Engineer: A lone histidine sits among the loops of this site on the target, a bacterial phospholipase/carboxylesterase/thioesterase domain-containing protein.

The target sequence is: MNSFSFEYDIKKPSSYNQNTKVILMFHGYGSNKADLFSFSNFMDSDYLIISIQAPIKLDYNSYCWWSLQYDYNMRLTMNAEEALKTVNQLDEFISTDLCEKYNFISDQIFLVGFSQGCMISYTLSINYPKKYKKVIGLSGKIPYEILKYDEKQDYTDHIFFCSHGIYDQVIPIEIGRESDKWLSKNKISHKYLEFDSAHEINAENFEQMTHWLINN

The starting 64-residue minibinder is: MSLYDDLRSERFKDDGPRRVEHDGREYLVQALLNRKGRVTNFLVYDPANPRRPIMDYAFATALD

Structure prediction before any mutation:
């Protein structure tokens, strides 16, 4: 089994206990660990916050979880093999390296993902349902191609916060609404909110996200 | 200096794709802006086939 190391930013709480919330952040395509991490100073100081950098370097300070891929007809497709490999390596890294180094209490892990990072977060939660039960999914979609959904698996303890910008030109709002419908159909507890925004997290979106995080 | 760094240093408006040269290669770049006029994304195209992006740069926080 290959051991992979991911780069990350971290903000530690002054003290840990079994109720310490662990926030794992997953940035969007072409971005880096600093993007979502910039929110950390506006979040509860008692959280352990870790922003993981995607493993595939596109350019200086630009990374992705899987590469853009086009078929013969120049249609954007997901490199499902690459994406699943990244997700599996992330689970191993979180479960071993991070958990051992920072003394995680697994009941309080929140995955926070934006765009491509949202798809990573959904996949970690669905494919490793005993480890990752709480997701904040921002401006993304359900990545059907790589989900290992099992209708017999118990998802009753899972809880999602999902949001999307109405004027998103990268992932159209219809796709965000499909995520809401899919979660409802599969009886996964969640809150779905729409904001007057583009492909971004605006101030109201962040406020609602942090309010949800406090109450869950 | 990366293509991303070049794009961040330039002023973009909501006035359509513009040509950008980086390391001897030409691109078409479309900035996407929120209603406050801040760039939230760059869509990068090959000028020879501009129908679909070959790369994008998505930011959770709008550039300011």
């Amino acid at each position: 089994m290959n051991s992979f190391s991911f780069e990350y930013d971290i903000k530690k709480p002054s003290s840990y206990n079994q109720n310490t919330k662990v926030i794992l952040m997953f940035h969007g395509y072409g971005s880096n660990k600093a993007d979502l991490f910039s929110f950390s100073n506006f979040m509860d100081s008692d959280y352990l916050i870790i922003s993981i950098q995607a493993p595939i370097k596109l350019d200086y300070n630009s990374y992705c979880w899987w590469s853009l891929q086009y078929d013969y007809n120049m249609r954007l497709t997901m490199n499902a093999e690459e994406a699943l490999k990244t997700v599996n390596q992330l689970d191993e890294f979180i479960s071993t390296d991070l958990c051992e180094k920072y003394n995680f209490i697994s009941d309080q892990i929140f995955l926070v993902g934006f765009s491509q990072g949202c798809m990573i977060s959904y996949t970690l939660s669905i494919n490793y349902p005993k480890k990752y039960k709480k997701v904040i999914g921002l401006s993304g979609k359900i990545p059907y191609e790589i989900l290992k959904y099992d209708e017999k698996q118990d998802y009753t303890d899972h809880i999602f916060f999902c949001s999307h910008g109405i004027y998103d030109q990268v992932i159209p709002i219809e796709i965000g609404r499909e995520s809401d419908k899919w979660l409802s159909k599969n009886k996964i507890s969640h809150k779905y909110l729409e904001f007057d925004s583009a492909h971004e997290i605006n101030a109201e979106n962040f406020e609602q996200m942090t309010h949800w995080l406090i109450n869950n | 200096m990366s293509l991303y760094d070049d794009l961040r240093s330039e002023r973009f408006k909501d006035d359509g794709p513009r040509r950008v040269e980086h390391d001897g290669r030409e691109y078409l770049v479309q900035a996407l802006l929120n209603r406050k006029g801040r760039v939230t994304n760059f869509l990068v195209y090959d000028p020879a086939n501009p129908r679909r992006p070959i790369m994008d740069y998505a930011f959770a926080t709008a550039l300011d």

Analyst: Every structure here is modeled, and every binding outcome is predicted rather than measured.

Engineer: Does lysine in place of binder Asn41 strengthen, weaken or preserve binding?

Analyst: It strengthens binding greatly, by this estimate, and becomes the working design. Both residues rest against target Val170 from strand 3, so the gain may be indirect: binder Tyr4 now meets target Tyr60 and Asn61, and binder Asp56 adds a backbone hydrogen bond to target Ser62.

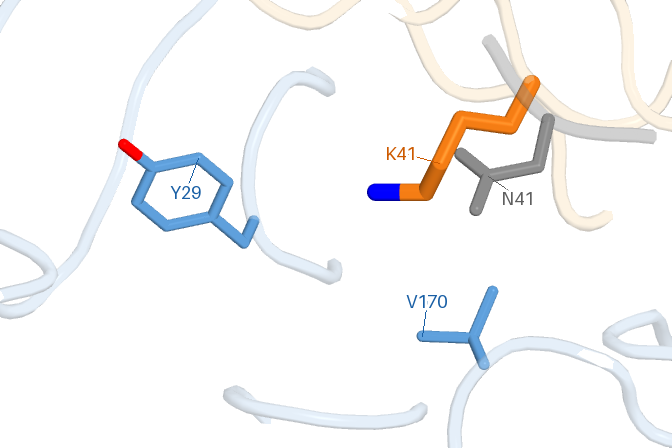
Lysine (orange) replaces Asn41 (gray) beside target Tyr29 and Val170 (blue). Only one of the repeated predictions is pictured each time, with dashes for its possible hydrogen bonds; the text goes by what most predictions agree on, which may be fewer bonds.

Engineer: What is the expected effect of valine, proline and histidine in place of Leu32, Asp56 and Tyr57?

Analyst: Sharply diminished binding is expected, with no reliable pose. Proline may disrupt strand 4's backbone bond to target Ser62, but the substitutions aren't separated.

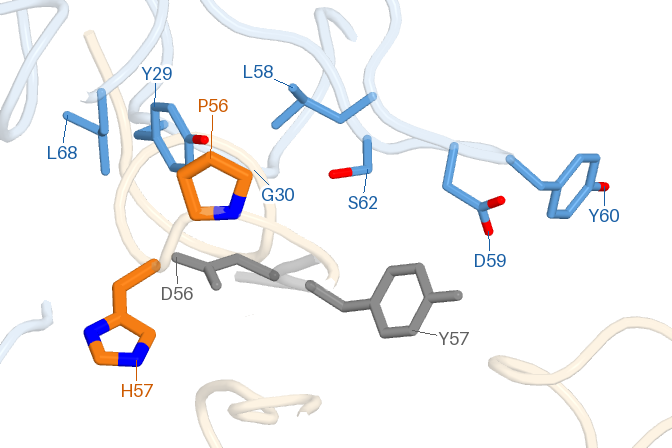
His57 and Pro56 are overlaid on the earlier pose near target Tyr29 and Ser62.

Engineer: Would glutamate in place of Ala58 hurt the grip?

Analyst: Yes, badly, the prediction says. Glutamate hydrogen-bonds to target Ser115 and His199, but strand 4's backbone pairing shifts from target Gly30 to Tyr29, and the bond to target Ser62 disappears.

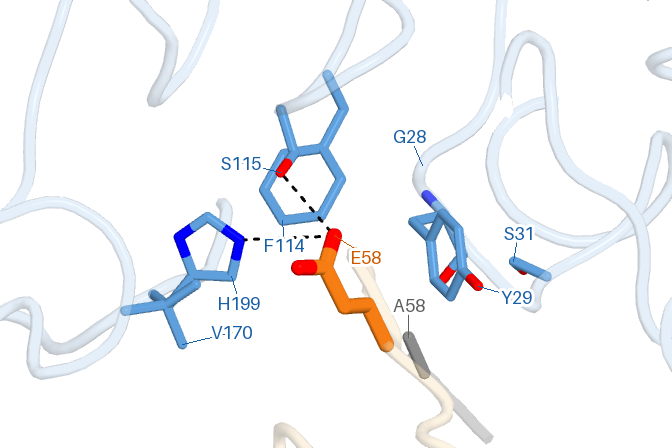
Glutamate replaces Ala58 near target Ser115 and His199.

Engineer: Would arginine, phenylalanine and glutamate in place of Tyr4, Tyr57 and Ala58 loosen the hold?

Analyst: Yes, the modeled hold loosens. Arg4, in helix 1, trades target Tyr60 and Asn61 for Gly30 and Ser31. Phe57 lacks the hydroxyl to bond target Asp59, and Glu58 again shifts the pairing.

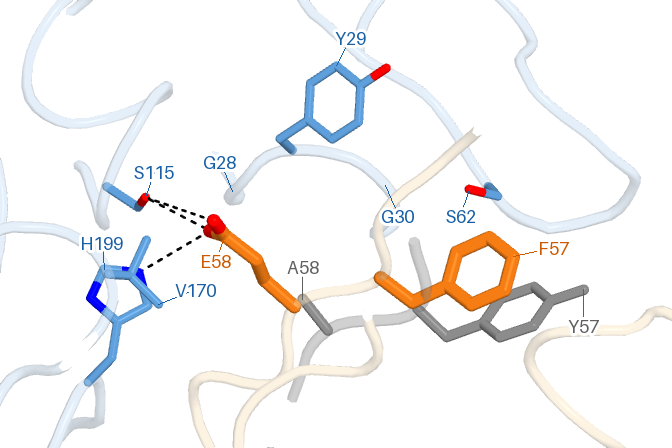
Glu58 and Phe57 appear with target Tyr29, Ser62 and His199.

Engineer: What is your estimate for aspartate, glutamine and phenylalanine in place of Tyr4, Lys41 and Leu63?

Analyst: Much weaker predicted binding. Loop residue Leu63 normally lies against target Phe39, Ala203 and Phe206, but this variant's placement is too uncertain to assign blame.

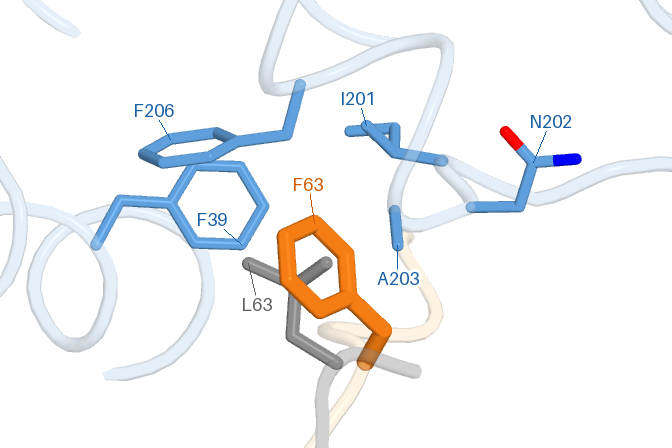
Phenylalanine replaces Leu63 near target Phe39 and Phe206.

Engineer: What should I expect from leucine, phenylalanine and histidine in place of Met55, Thr61 and Ala62?

Analyst: Enhanced binding is expected, and all three enter the working design. Where Ala62 only grazes the target, His62 hydrogen-bonds to its Glu200 and pairs backbones with its Ile201. Leu55 keeps target Asp59, while Phe61 keeps target Phe39 but forfeits bonds to Asp35 and Ser38. Binder Lys41 also gains a bond to target Tyr29's backbone. No single substitution can take the credit.

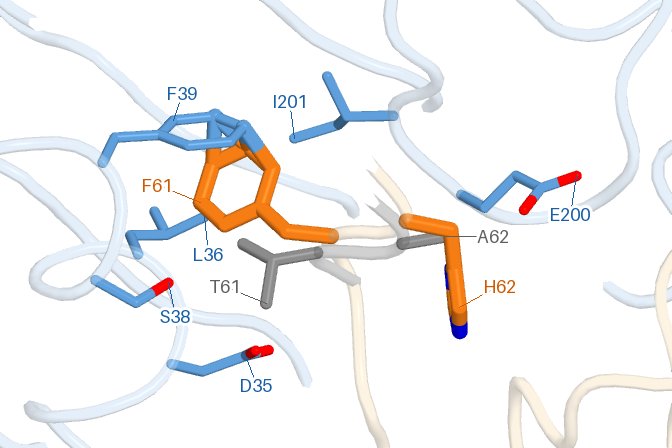
Phe61 and His62 appear with target Phe39, Glu200 and Ile201.

Engineer: Would arginine in place of Tyr4, alone, hurt the grip?

Analyst: Yes, severely, and no dependable pose is predicted. The aromatic ring's contact with target Tyr60 and Asn61 probably matters.

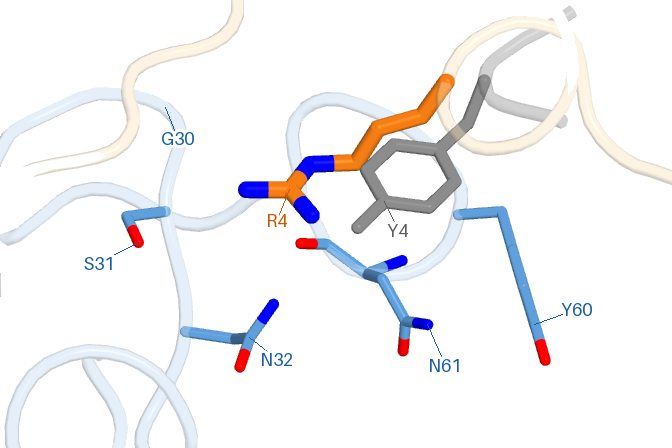
Arginine replaces Tyr4 near target Tyr60 and Asn61.

Engineer: Would glutamine, phenylalanine and leucine in place of Arg35, Tyr57 and Phe59 loosen the hold?

Analyst: Yes, greatly, in a prediction with no settled pose. Glutamine cannot keep the loop's salt bridge to target Asp196, nor phenylalanine the bond to target Asp59. Either loss could contribute.

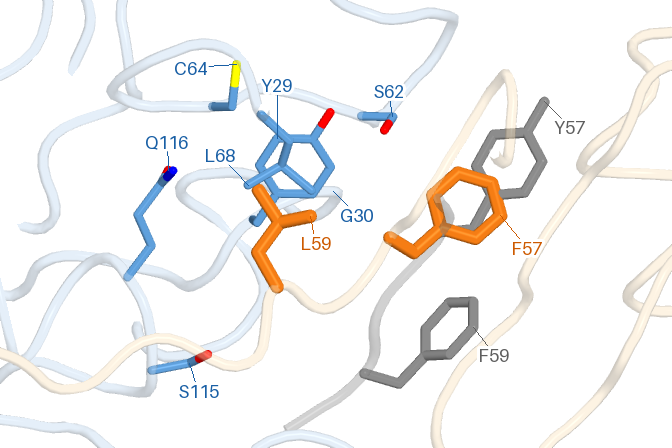
Phe57 and Leu59 are overlaid on the earlier pose near target Gly30 and Ser62.

Engineer: How do you rate glutamine, tyrosine and histidine in place of Tyr4, Arg35 and Thr40?

Analyst: Far weaker, by this estimate, with the placement unresolved. This round removes the ring at 4 and the charge at 35, and may disturb strand 3 against target Glu200.

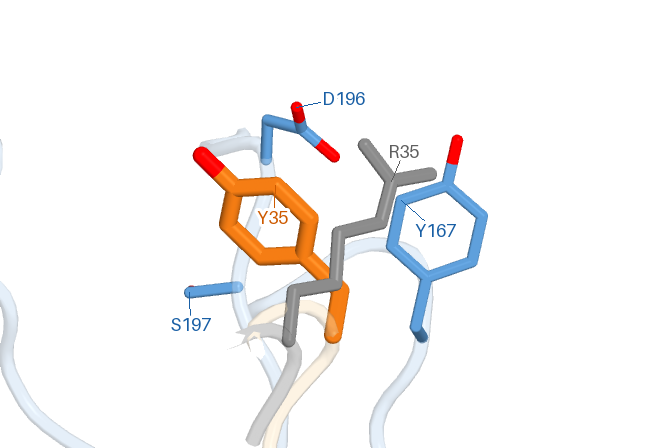
Tyr35 is overlaid on the earlier pose near target Tyr167 and Asp196.

Engineer: And the effect of glutamate, phenylalanine and lysine in place of Pro53, Leu55 and Ala58?

Analyst: Binding is expected to fall steeply. Lysine may be too long where alanine lies along target Gly30 and Ser31, though there is no trustworthy pose to check.

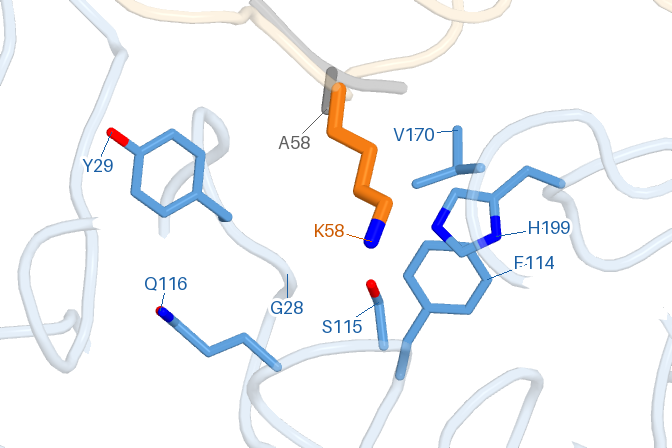
Lys58 is overlaid on the earlier pose near target Tyr29 and His199.

Engineer: Would lysine, serine and tyrosine in place of Arg52, Ala60 and Phe61 hurt the grip?

Analyst: Yes, heavily, as modeled, leaving no clear pose. Arg52 normally leans on target Tyr70 and Met74. The other two loop substitutions bring hydroxyls toward target Phe114 and Phe39, perhaps unfavorably.

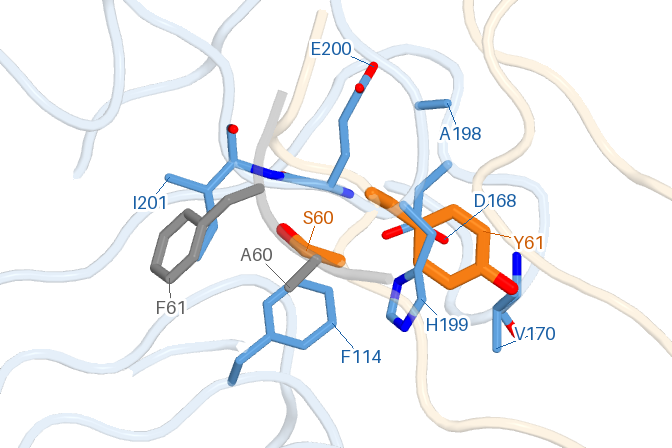
Ser60 and Tyr61 are overlaid on the earlier pose near target Phe114 and Ile201.

Engineer: Would glycine, isoleucine and arginine in place of Tyr4, Arg51 and Phe59 loosen the hold?

Analyst: Yes, the predicted hold is far looser and its geometry uncertain. Glycine removes Tyr4's ring, though disturbing Arg51 against target Met74, or Phe59 beside target Asp35, might also count.

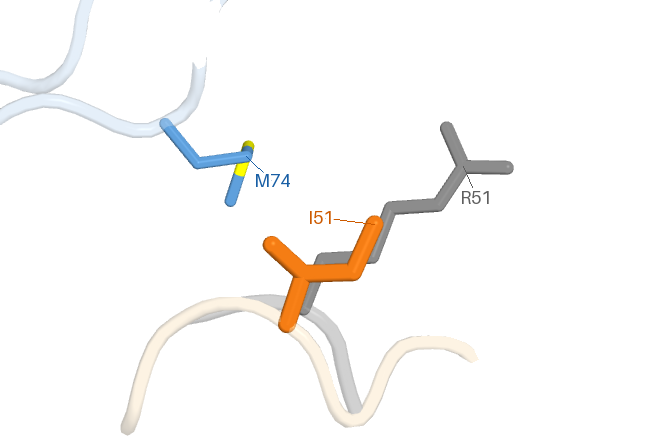
Ile51 is overlaid on the earlier pose near target Met74.

Engineer: Does glutamine in place of Lys41, alone, strengthen or weaken binding?

Analyst: It weakens it, by this estimate. The shorter, neutral side chain loses the bond to target Tyr29's backbone and only brushes target Val170.

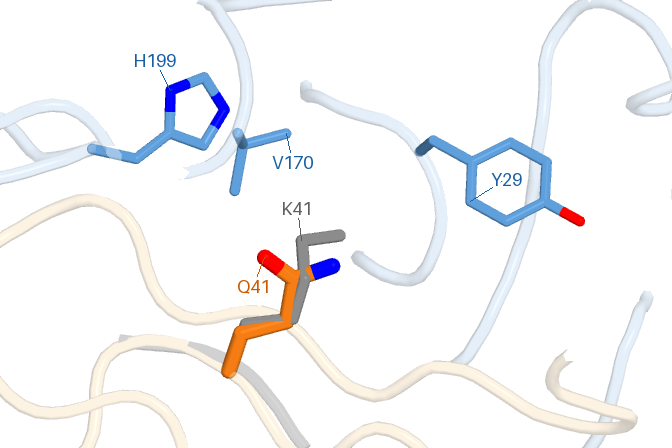
Glutamine replaces Lys41 near target Tyr29 and Val170.

Engineer: What do you expect from tryptophan, tyrosine and isoleucine in place of Arg51, Phe59 and Phe61?

Analyst: Greatly diminished binding is expected. Contacts with target Met74 and Phe39 are at stake, but without a credible pose the cause stays open.

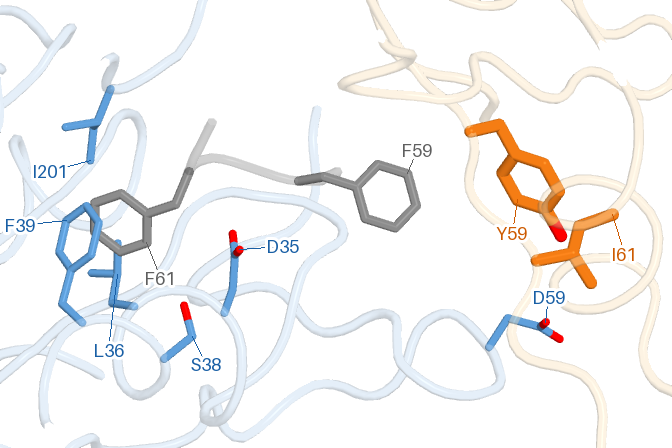
Ile61 and Tyr59 are overlaid on the earlier pose near target Asp35 and Phe39.

Engineer: Would methionine, threonine and proline in place of Asp56, Phe61 and His62 hurt the grip?

Analyst: Yes, a large loss is predicted. Met56 reaches target Leu68 and Thr61 bonds to target Asp35, but proline, having no hydrogen to donate, loses the bonds to target Glu200 and Ile201. Binder Lys41 loses its contacts too.

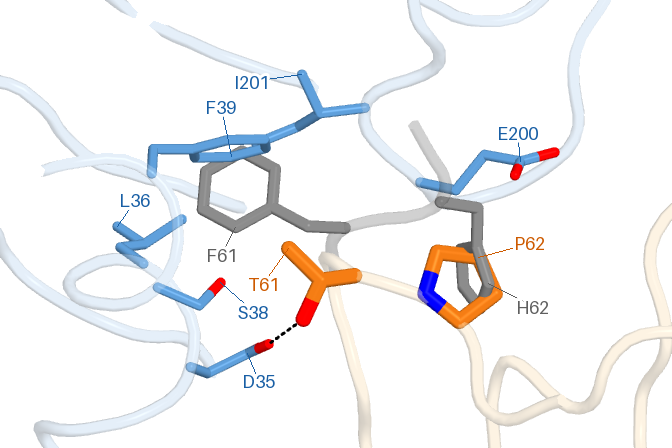
Thr61 and Pro62 appear with target Asp35, Glu200 and Ile201.

Engineer: Would glutamate in place of Ala58 loosen the current working design's hold?

Analyst: Yes, it loosens in the model. Backbone pairing survives this time and glutamate bonds to target His199, but binder Lys41 leaves target Tyr29 and Val170. Fitting a larger side chain here seems to cost contacts elsewhere.

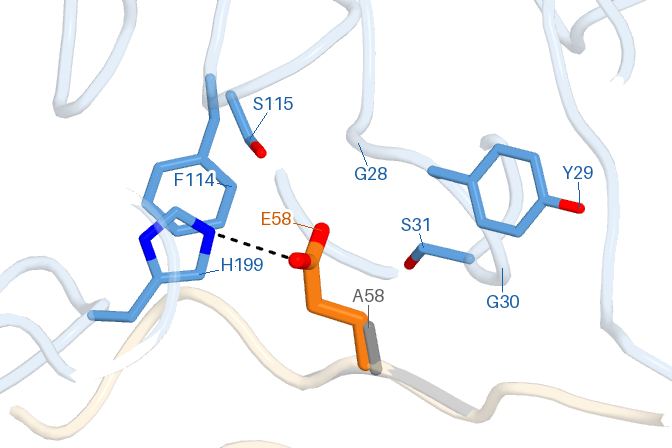
Glutamate replaces Ala58 near target Gly30, Phe114 and His199.

Engineer: What is your estimate for glutamine, methionine and threonine in place of Lys41, Asp56 and Phe61?

Analyst: Stronger predicted binding, so all three are kept. Met56 adds hydrophobic contact with target Leu68, and Thr61 regains hydrogen bonds to target Asp35 and Ser38. Gln41 only skims target Val170 and is a setback alone, so the other two plausibly outweigh it. That also casts suspicion on Pro62 in the earlier round.

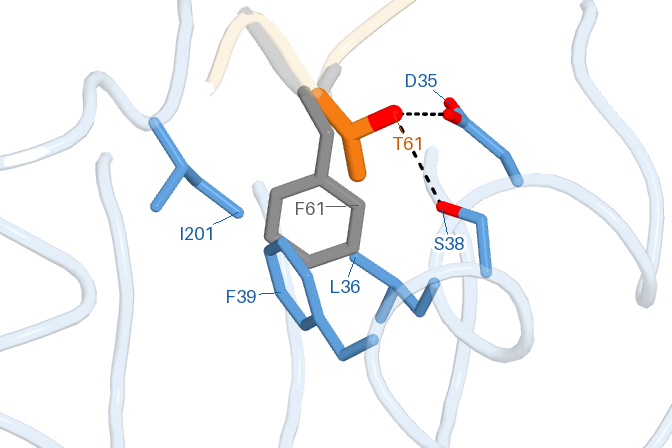
Threonine replaces Phe61 near target Asp35, Ser38 and Phe39.

Engineer: Which design comes out best?

Analyst: This one, predicted to bind far better than the start, with Gln41, Leu55, Met56 and His62: MSLYDDLRSERFKDDGPRRVEHDGREYLVQALLNRKGRVTQFLVYDPANPRRPILMYAFATHLD

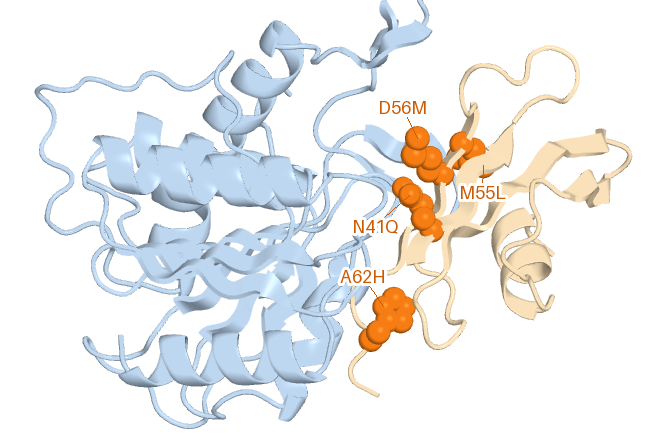
The final complex shows the target in pale blue, the binder in pale orange and the changed side chains as orange spheres.

Engineer: So what does this target want from a binder?

Analyst: The predictions favor a strand and loop, binder positions 55 to 63, whose backbone bonds to target Gly30, Ser62 and Ile201. Along it they favor hydrophobic side chains at 55, 56 and 63, tyrosine at 57, alanine at 58 and 60, threonine at 61 facing target Asp35, and histidine at 62 facing target Glu200. Around it, they favor keeping binder Tyr4's ring and Arg35's salt bridge. Most of these preferences rest on grouped substitutions.

Single substitutions favor lysine at 41, even though the best design carries glutamine. The predictions argue against long charged residues at 58, losing the ring at 4, and probably proline wherever the backbone bonds to the target.